Fitting a nanobody to 5-formyltetrahydrofolate cyclo-ligase

A protein surface that mixes lysines with tyrosines and greasy side chains poses an awkward chemical problem. Burying the nonpolar parts is favorable, but any charge buried alongside them loses its water and needs a partner in return. Our target, 5-formyltetrahydrofolate cyclo-ligase from Staphylococcaceae, offers such a site, spread over helices, strands and loops. Every structure and binding verdict here comes from prediction, and none from measurement.

The target sequence is: MDKKSLRQEKIKLMKAFAVEDQKPSADQYLTEALMHTSEYESAKRIGIVLSMPHEVDTYPIISKMISDNKKVYVPETNYKAKEMSFKHVDDLSNIGPDDKGINHVISDTEISNDLDLLIVPGLAFNDAGYRIGYGGGYFDKFLTHHQQSTISLIYDFQLDDFEIEAHDQPVQALIIATTK

The starting binder, a 125-residue nanobody, is: QVQLQESGGGLVQAGGSLRLSCAASGGIDSVNYMGWFRQAPGKEREFVAASSLFGGSTYYADSVRGRFTISRDNAKNTVYLEMNSLKPEDTAVYYCAALWSLDFGTDDLDDNGFWGQGTQVTVSS

Predicted starting complex, target first:
């Protein structure tokens, strides 16, 4: 199955799961499992995305990170330079949508790529930690140039087989929620 | 596997109106947005309007807000762009898009979803 077809399949599965009664408990399991890792406990500076509705809900995770006195950073992508950097979130009230409804940090906060832990998103994962994302390869580029602990939080139906490309970078650990 | 067919483009005088349609076939449940982008000669393709298929919210570029309205017929898997108070600077090829994210660069077009062939809108002064 080519990458575009696999993205299409996983988005369909994630959208279907997003309206199921089990979605909140699966997301809660992923949140709790993350909080009990040594990577999380030792991290002070954590990168994480602002989730879309079909994805694992990161907003409760960000809230817990802030309450645990972690410095939380979310990506800002420079599409012209094809580079991703991370911007500090001091409070969830400082997140709002742009003209395309995409949430971002609306306050003027620190930009830093110096992270202890990065929570890496994706649509499909193999058991070696390689990912297929939405395209563009921004996380693969970031991981090539930056060293930090990496964890992905996924649903079991996001596991799949696919061909790995030369510049692909795996995450170090997967936390997997059962969705049956 | 999503296929998109635009219609409704044409020539119109400034101040006039047009309605664009885009019918989708195939697995629309695999995308999160349907919408419109446009590309004027010598310019990059730019966002015009989108409707979220998850929750129904609508979004507009600042240049068209208040003049253009996106709407959707879920039974027909069709989105419409009502374009009013048209200006010569609205002249472009208008592309229907079915996308999993609105957060992408124009160099990543094929990686982020499906696109129609485009329909020409020309606004004469």
């Amino acid at each position: 199955m080519d990458k575009k077809s696999l993205r299409q399949e996983k988005i369909k599965l994630m959208k279907a799961f997003a309206v199921e009664d089990q979605k909140p408990s699966a997301d809660q399991y992923l949140t709790e499992a993350l909080m009990h890792t040594s990577e999380y406990e030792s991290a002070k500076r954590i990168g994480i995305v602002l989730s879309m509705p079909h994805e694992v809900d990161t907003y409760p995770i960000i809230s817990k990170m802030i309450s645990d006195n972690k410095k939380v950073y979310v990506p800002e992508t420079n599409y012209k330079a094809k580079e991703m950097s991370f911007k500090h979130v001091d409070d969830l009230s400082n997140i709002g949508p742009d003209d395309k409804g995409i949430n971002h940090v609306i306050s003027d906060t620190e930009i830093s790529n110096d992270l202890d832990l990065l929570i890496v998103p994706g649509l499909a994962f193999n058991d070696a930690g390689y990912r297929i994302g939405y395209g563009g390869g921004y996380f693969d580029k970031f991981l090539t140039h930056h060293q930090q602990s990496t964890i992905s939080l996924i649903y079991d139906f996001q596991l799949d087989d696919f061909e790995i490309e030369a510049h692909d970078q795996p995450v170090q650990a997967l936390i997997i929620a059962t969705t049956k | 596997q999503v296929q998109l067919q635009e219609s409704g483009g044409g020539l119109v005088q400034a101040g006039g109106s047009l309605r664009l349609s885009c019918a989708a076939s195939g697995g629309i449940d695999s995308v999160n947005y349907m919408g419109w982008f446009r590309q004027a000669p010598g310019k990059e393709r730019e966002f015009v309007a989108a409707s979220s298929l998850f929750g129904g919210s609508t979004y507009y570029a600042d240049s068209v807000r208040g003049r253009f309205t996106i709407s959707r017929d879920n039974a027909k898997n069709t989105v419409y762009l009502e374009m009013n108070s048209l200006k010569p600077e609205d002249t472009a090829v208008y592309y229907c898009a079915a996308l999993w994210s609105l957060d992408f660069g124009t160099d990543d077009l094929d990686d982020n979803g499906f696109w129609g062939q485009g329909t020409q809108v020309t606004v004469s002064s």

Residues are numbered sequentially along each chain, without an antibody numbering scheme. CDR1, CDR2 and CDR3 are the nanobody's binding loops. Every substitution is in the binder, and each design is built on and compared with the best design so far, initially the starting one.

1. Does Asp29→Phe/Asp111→Ser make this a better or a worse binder? A far worse one, by prediction. Asp29 in CDR1 forms a salt bridge with the target's Lys12, which phenylalanine cannot do, while Asp111 in CDR3 only grazes the target near Arg7. Removing negative charge beside basic residues plausibly hurts, but the variant has no reliable modelled placement, and neither substitution can be singled out.

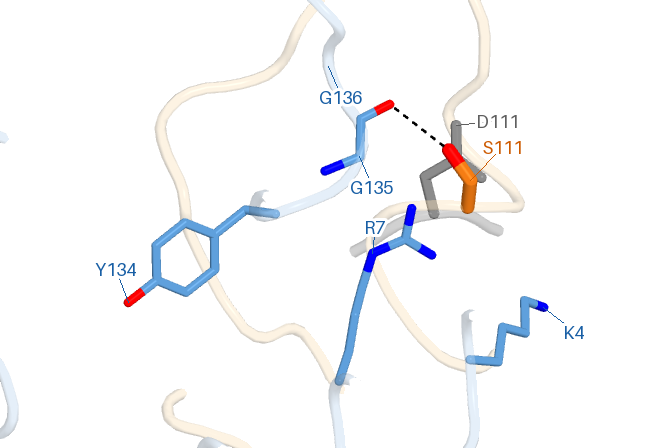
Asp111→Ser is shown near the target's Lys4, Arg7 and Tyr134, with the old side chain in gray, the new one in orange and target residues in blue. Throughout, dashed lines are the polar contacts of just the one model drawn; the description keeps to bonds found in a majority of the models.

2. Does Leu102→Met/Gly113→Leu compromise binding? Yes, predicted binding suffers badly. In the starting CDR3, Leu102 rests against the target's Lys100, and the backbone of Gly113 hydrogen-bonds to the target's Lys4. Glycine allows backbone shapes that leucine resists, so the loop may be strained, though the model finds no dependable arrangement in which to check.

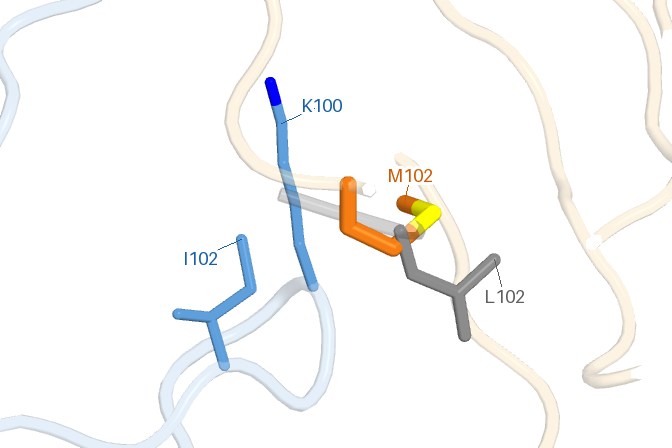
Leu102→Met is shown beside the target's Lys100 and Ile102.

3. Is it true that Asp103→Met/Asp108→Tyr binds more poorly than the best design so far? Yes, it is expected to bind much more poorly. Asp103 in CDR3 hydrogen-bonds to the target's Tyr79, which Asp108 merely brushes. Both replacements are larger and uncharged, and methionine is a poor hydrogen-bond partner. That may explain the loss, but the new contacts cannot be predicted with confidence.

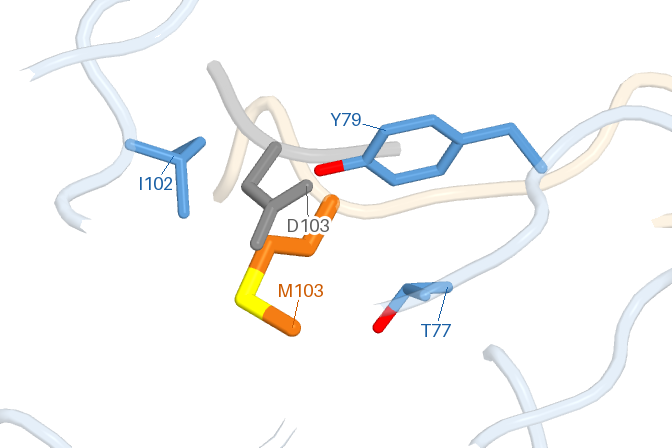
Asp103→Met is shown with the target's Thr77, Tyr79 and Ile102.

4. Is the binder better or worse with Asn32→Ser/Ser101→Asn? The prediction makes it far worse. Asn32 in CDR1 sits loosely near the target's Ile11, Lys15, Met52 and His54, and Ser101 in CDR3 has no lasting contact. The variant does not settle into a credible complex, and such faint original contacts do little to explain why.

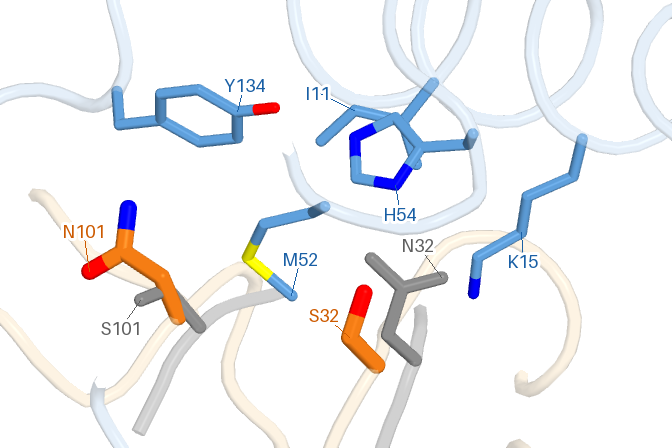
Asn32→Ser/Ser101→Asn is shown with the target's Ile11, Lys15, Met52, His54 and Tyr134.

5. Would Tyr59→Thr/Asp107→Ser weaken binding? No, computed binding stays about the same. Like the tyrosine, Thr59 in CDR2 lies against the target's Lys100 and Gly101, and it adds a hydrogen bond to the Lys100 backbone. Ser107 in CDR3 gives up a salt bridge to the target's Lys82. Either gains and losses cancel or neither matters much. The starting design stays in place.

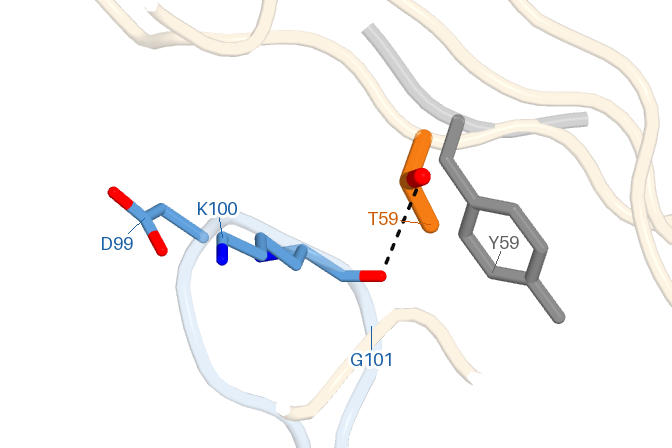
Tyr59→Thr is shown beside the target's Asp99, Lys100 and Gly101.

6. Suppose a colleague expects Phe104→Tyr/Gly105→Arg/Asp111→Leu to bind more poorly. Do the predictions agree? Yes, and by a wide margin. The backbone of Phe104 hydrogen-bonds to the target's Tyr79, with Gly105 just touching the same residue. The substitutions add bulk to CDR3 and shift its charge toward positive, which may suit a lysine-rich site badly. No trustworthy binding position emerges.

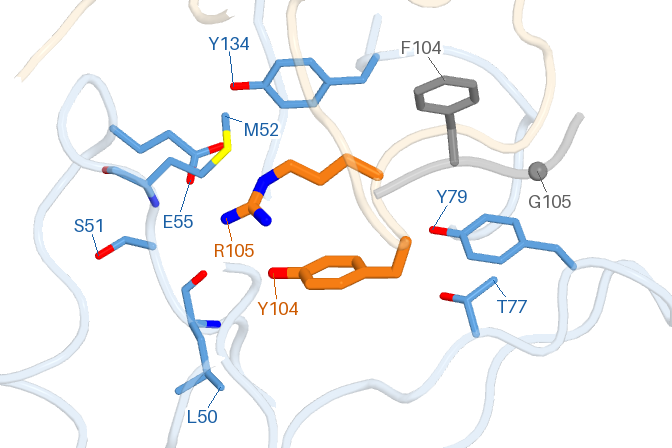
Phe104→Tyr/Gly105→Arg is shown near the target's Met52, Tyr79 and Tyr134, with the variant laid onto the earlier design's pose.

7. What about Gly56→Ser/Phe104→Leu, better or worse? Worse, according to the model, which cannot place it securely. Gly56 in CDR2 has no steady contact to lose, and Phe104 bonds to the target's Tyr79 through its backbone, which leucine also has. The contacts leave this result unexplained.

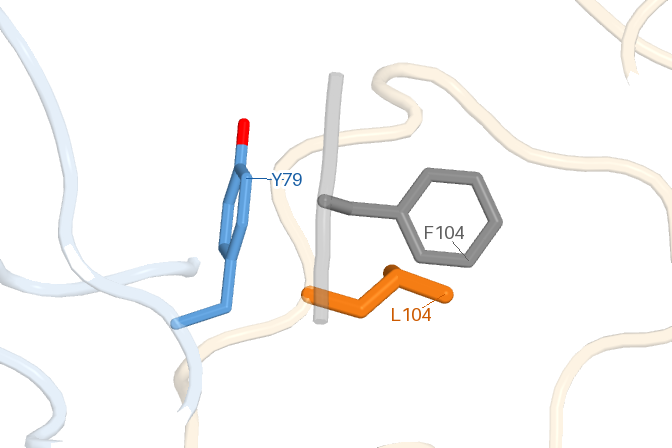
Phe104→Leu is shown beside the target's Tyr79.

8. Is binding compromised by Phe104→Gly/Gly113→Ala? Yes, it is predicted to weaken, and the binder's position becomes uncertain. Both original CDR3 residues use backbone hydrogen bonds, to the target's Tyr79 and Lys4 respectively. Adding a glycine in one place and removing one in another could alter the loop shape those bonds need.

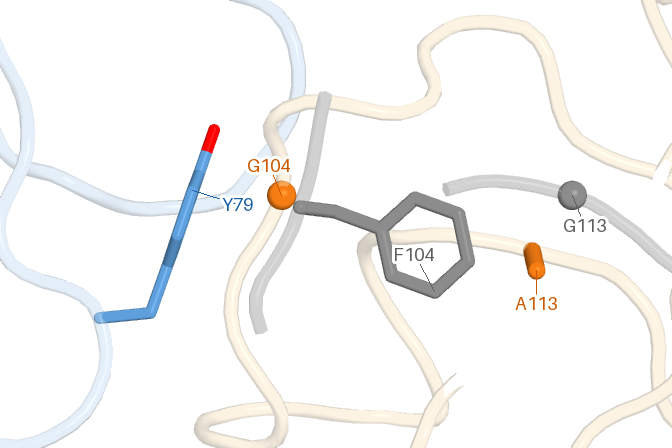
Phe104→Gly/Gly113→Ala is shown with the target's Tyr79.

9. Does Asn32→Leu/Leu102→Thr/Phe104→Leu bind more poorly than the best design so far? No, it is predicted to bind more strongly. Where asparagine made only glancing contact, Leu32 nestles against the target's Ile11, Lys15, Met52, His54 and Tyr134. Their rings and hydrocarbon portions, including the lysine's stem, plausibly welcome a nonpolar side chain. Thr102 hydrogen-bonds to the backbone of the target's Lys100, Leu104 makes no steady contact, and Asp103 switches its hydrogen bonding from the target's Tyr79 to Tyr138. All three substitutions are carried forward.

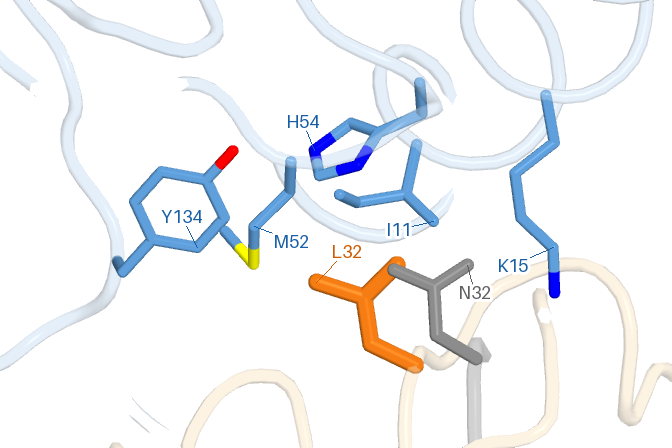
Asn32→Leu is shown among the target's Ile11, Lys15, Met52, His54 and Tyr134.

10. Does Leu32→Asn/Thr102→Leu give a better or a worse binder? A much worse one in the model. Asn32 is again only loosely engaged, Leu102 still leans on the target's Lys100, and Asp103 loses the target's Tyr138. Since Leu104 remains, it is evidently not enough by itself: the previous gain needs Leu32, Thr102 or both. Both are kept.

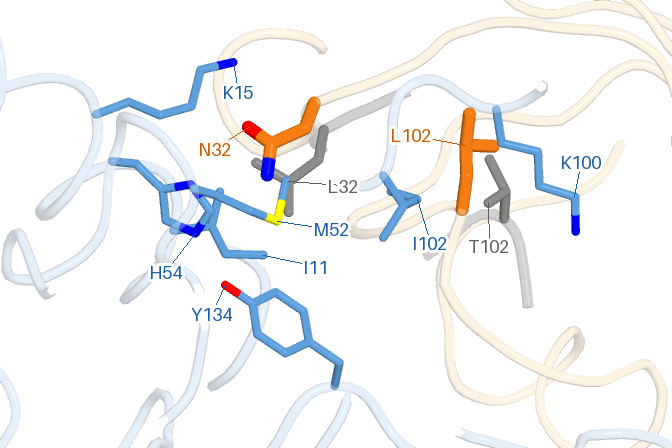
Leu32→Asn/Thr102→Leu is shown with the target's Ile11, Lys15, Met52, Lys100 and Tyr134.

11. Does Trp100→Phe/Thr102→Leu harm binding? It doesn't; predicted binding strengthens, and this becomes the best design so far. Phe100 in CDR3 covers the same helical target residues as tryptophan: Lys4, Arg7, Gln8 and Ile11. Leu102 now only skims the target, while the backbone of Asp111 gains a hydrogen bond to the target's Arg7. The smaller ring may let the loop sit more snugly. Because Thr102 is dispensable here, Leu32 looks like the important loss in design 10.

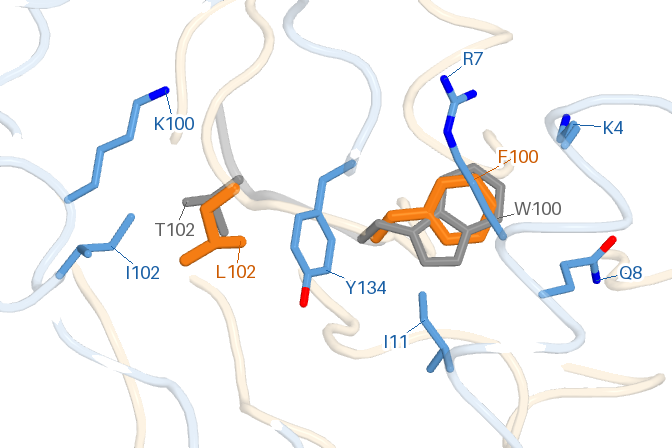
Trp100→Phe/Thr102→Leu is shown with the target's Lys4, Arg7, Gln8, Ile11 and Lys100.

12. Would you be right to suspect that Ser57→Gly/Asp107→Gly binds more poorly? No, the model has it binding more strongly, and both glycines are adopted. Neither position 57 in CDR2 nor position 107 in CDR3 holds a steady contact before or after, Asp107 having already lost its salt bridge. The neighboring Thr106 does come to rest against the target's Lys82. Extra backbone freedom might allow this, but the contacts offer only a partial explanation.

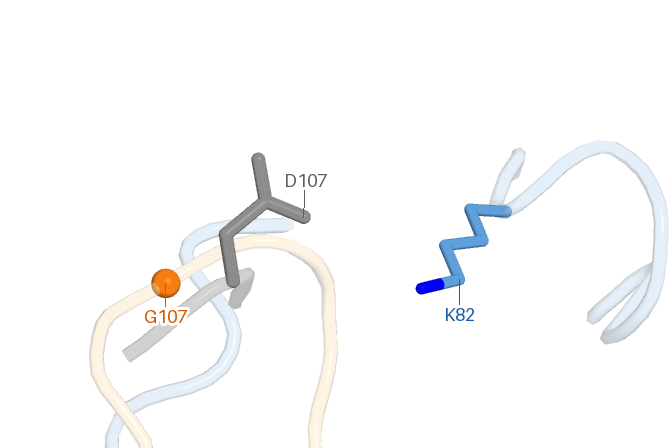
Asp107→Gly is shown near the target's Lys82.

13. Is Phe54→Leu/Asp111→Glu/Phe114→Pro a change for better or worse? For much worse, the prediction says. Phe54 in CDR2 spreads across the target's Lys15, Ala18, Val19, Pro53 and His54, whereas leucine keeps only Lys15. Pro114 in CDR3 largely surrenders the phenylalanine's hold on the target's Lys4 and Gln8. Glu111 gains a salt bridge to the target's Arg7, but that apparently cannot repay the lost aromatic surface.

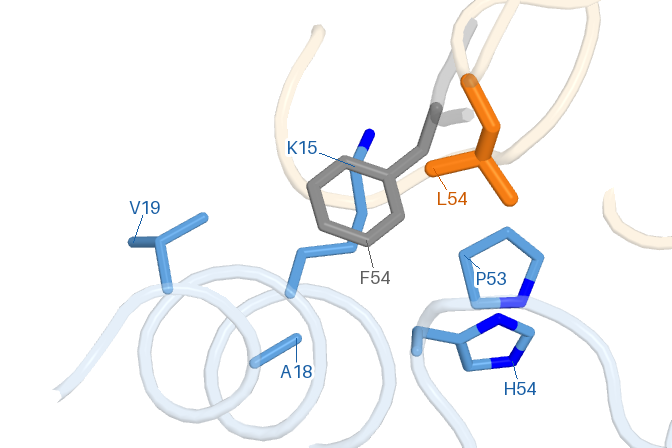
Phe54→Leu is shown against the target's Lys15, Ala18, Val19, Pro53 and His54.

14. Does binding suffer with Ser30→Asn/Asp103→Lys? Yes, it is computed to be weaker. Asn30 in CDR1 still touches the target's Gln8 but lacks serine's hydrogen bond to it. Lys103 stays against the target's Tyr79 while losing both contact and hydrogen bond with Tyr138. It also brings positive charge to a basic site, a possible further cost.

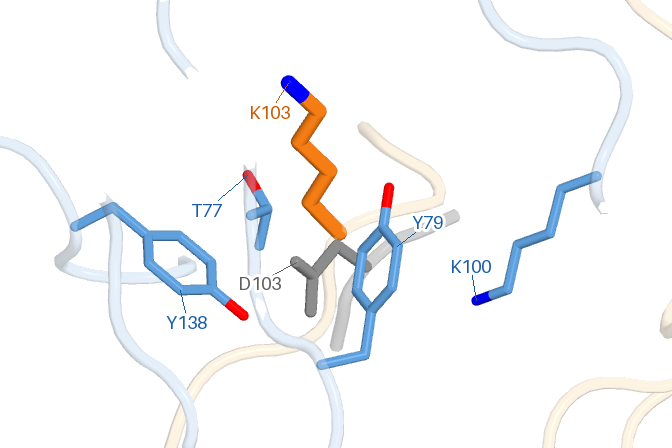
Asp103→Lys is shown with the target's Thr77, Tyr79, Lys100 and Tyr138.

15. Is it true that Asp29→Phe/Gly55→Ser binds more poorly? Yes, far more poorly by prediction, with no convincing placement on the target. Gly55 in CDR2 only brushes the target's Pro53, while Asp29 supplies the salt bridge to its Lys12. Phe29 has now appeared in two heavy losses with different partners, which suggests that the aspartate matters without isolating it.

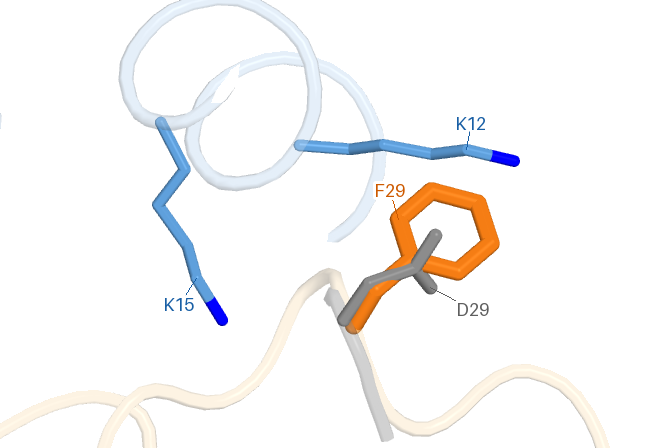
Asp29→Phe is shown near the target's Lys12 and Lys15, with the variant laid onto the earlier design's pose.

16. Does Leu32→Phe/Gly113→Lys leave us with a better or a worse binder? The model gives a far worse one. Phe32 reaches the same patch as leucine, plus the target's Met52, and Lys113 keeps the backbone hydrogen bond to the target's Lys4. Yet the whole binder shifts: Val31 loses its backbone bond to the target's Lys15, and framework residue Phe47 leaves the target's Lys100. The ring may be too bulky, or the new lysine unwelcome beside Lys4.

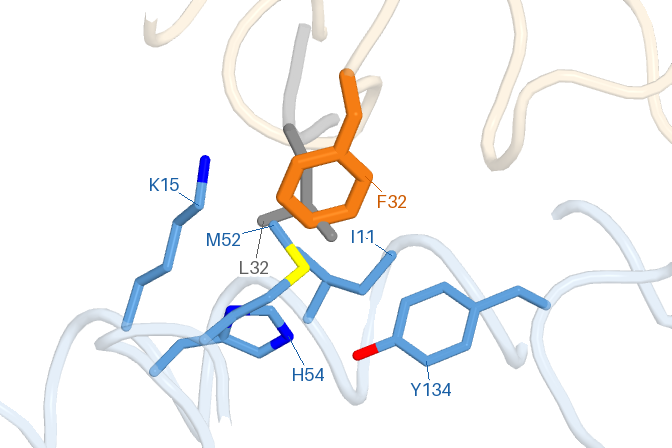
Leu32→Phe is shown among the target's Ile11, Lys15, Met52, His54 and Tyr134.

17. Does Ser30→Gly/Gly105→Ala compromise binding? No, predicted binding is comparable, and the substitutions are not kept. Gly30 drops the hydrogen bond to the target's Gln8, Ala105 drops a backbone bond to its Lys82, and Asp103 no longer bonds to its Tyr138. These bonds seem expendable, so the loss in design 14 may owe more to the lysine's charge or to the added bulk.

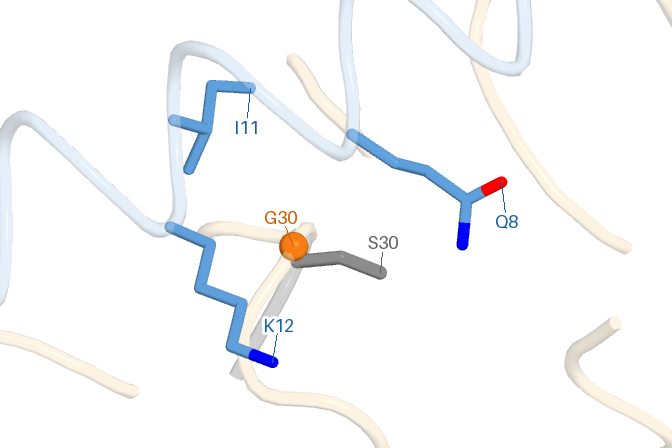
Ser30→Gly is shown beside the target's Gln8, Ile11 and Lys12.

The best design overall is design 12, which carries Asn32→Leu/Ser57→Gly/Trp100→Phe/Phe104→Leu/Asp107→Gly. It is predicted to bind far better than the starting nanobody, with a confidently modelled interface.

Its sequence is: QVQLQESGGGLVQAGGSLRLSCAASGGIDSVLYMGWFRQAPGKEREFVAASSLFGGGTYYADSVRGRFTISRDNAKNTVYLEMNSLKPEDTAVYYCAALFSLDLGTGDLDDNGFWGQGTQVTVSS

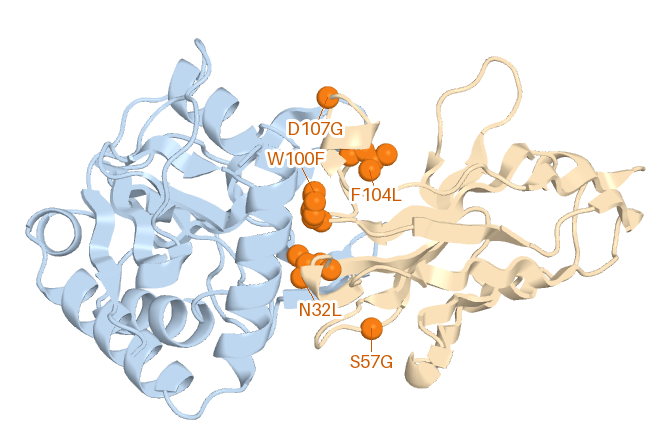
The final complex is shown with the target in pale blue, the binder in pale orange and the side chains that differ from the start as orange spheres.

What does this target want from a binder? The predictions favor well-fitted nonpolar side chains: leucine at binder position 32 against the target's Ile11, Lys15, His54 and Tyr134, phenylalanine at 54 across Ala18, Val19 and Pro53, and phenylalanines at 100 and 114 along the helix bearing Lys4 and Gln8. Around these, they favor keeping the binder's Asp29 opposite the target's Lys12, Asp103 beside its Tyr79 and Tyr138, and Gly113 next to its Lys4. Binder positions 30, 59, 102 and 107 appear more forgiving.

The predictions disfavor a small polar residue or a bulky ring at 32, added positive charge in CDR3, and giving up aromatic contact even when a salt bridge is gained. Because the substitutions always come in groups, these preferences are inferences from the pattern across designs.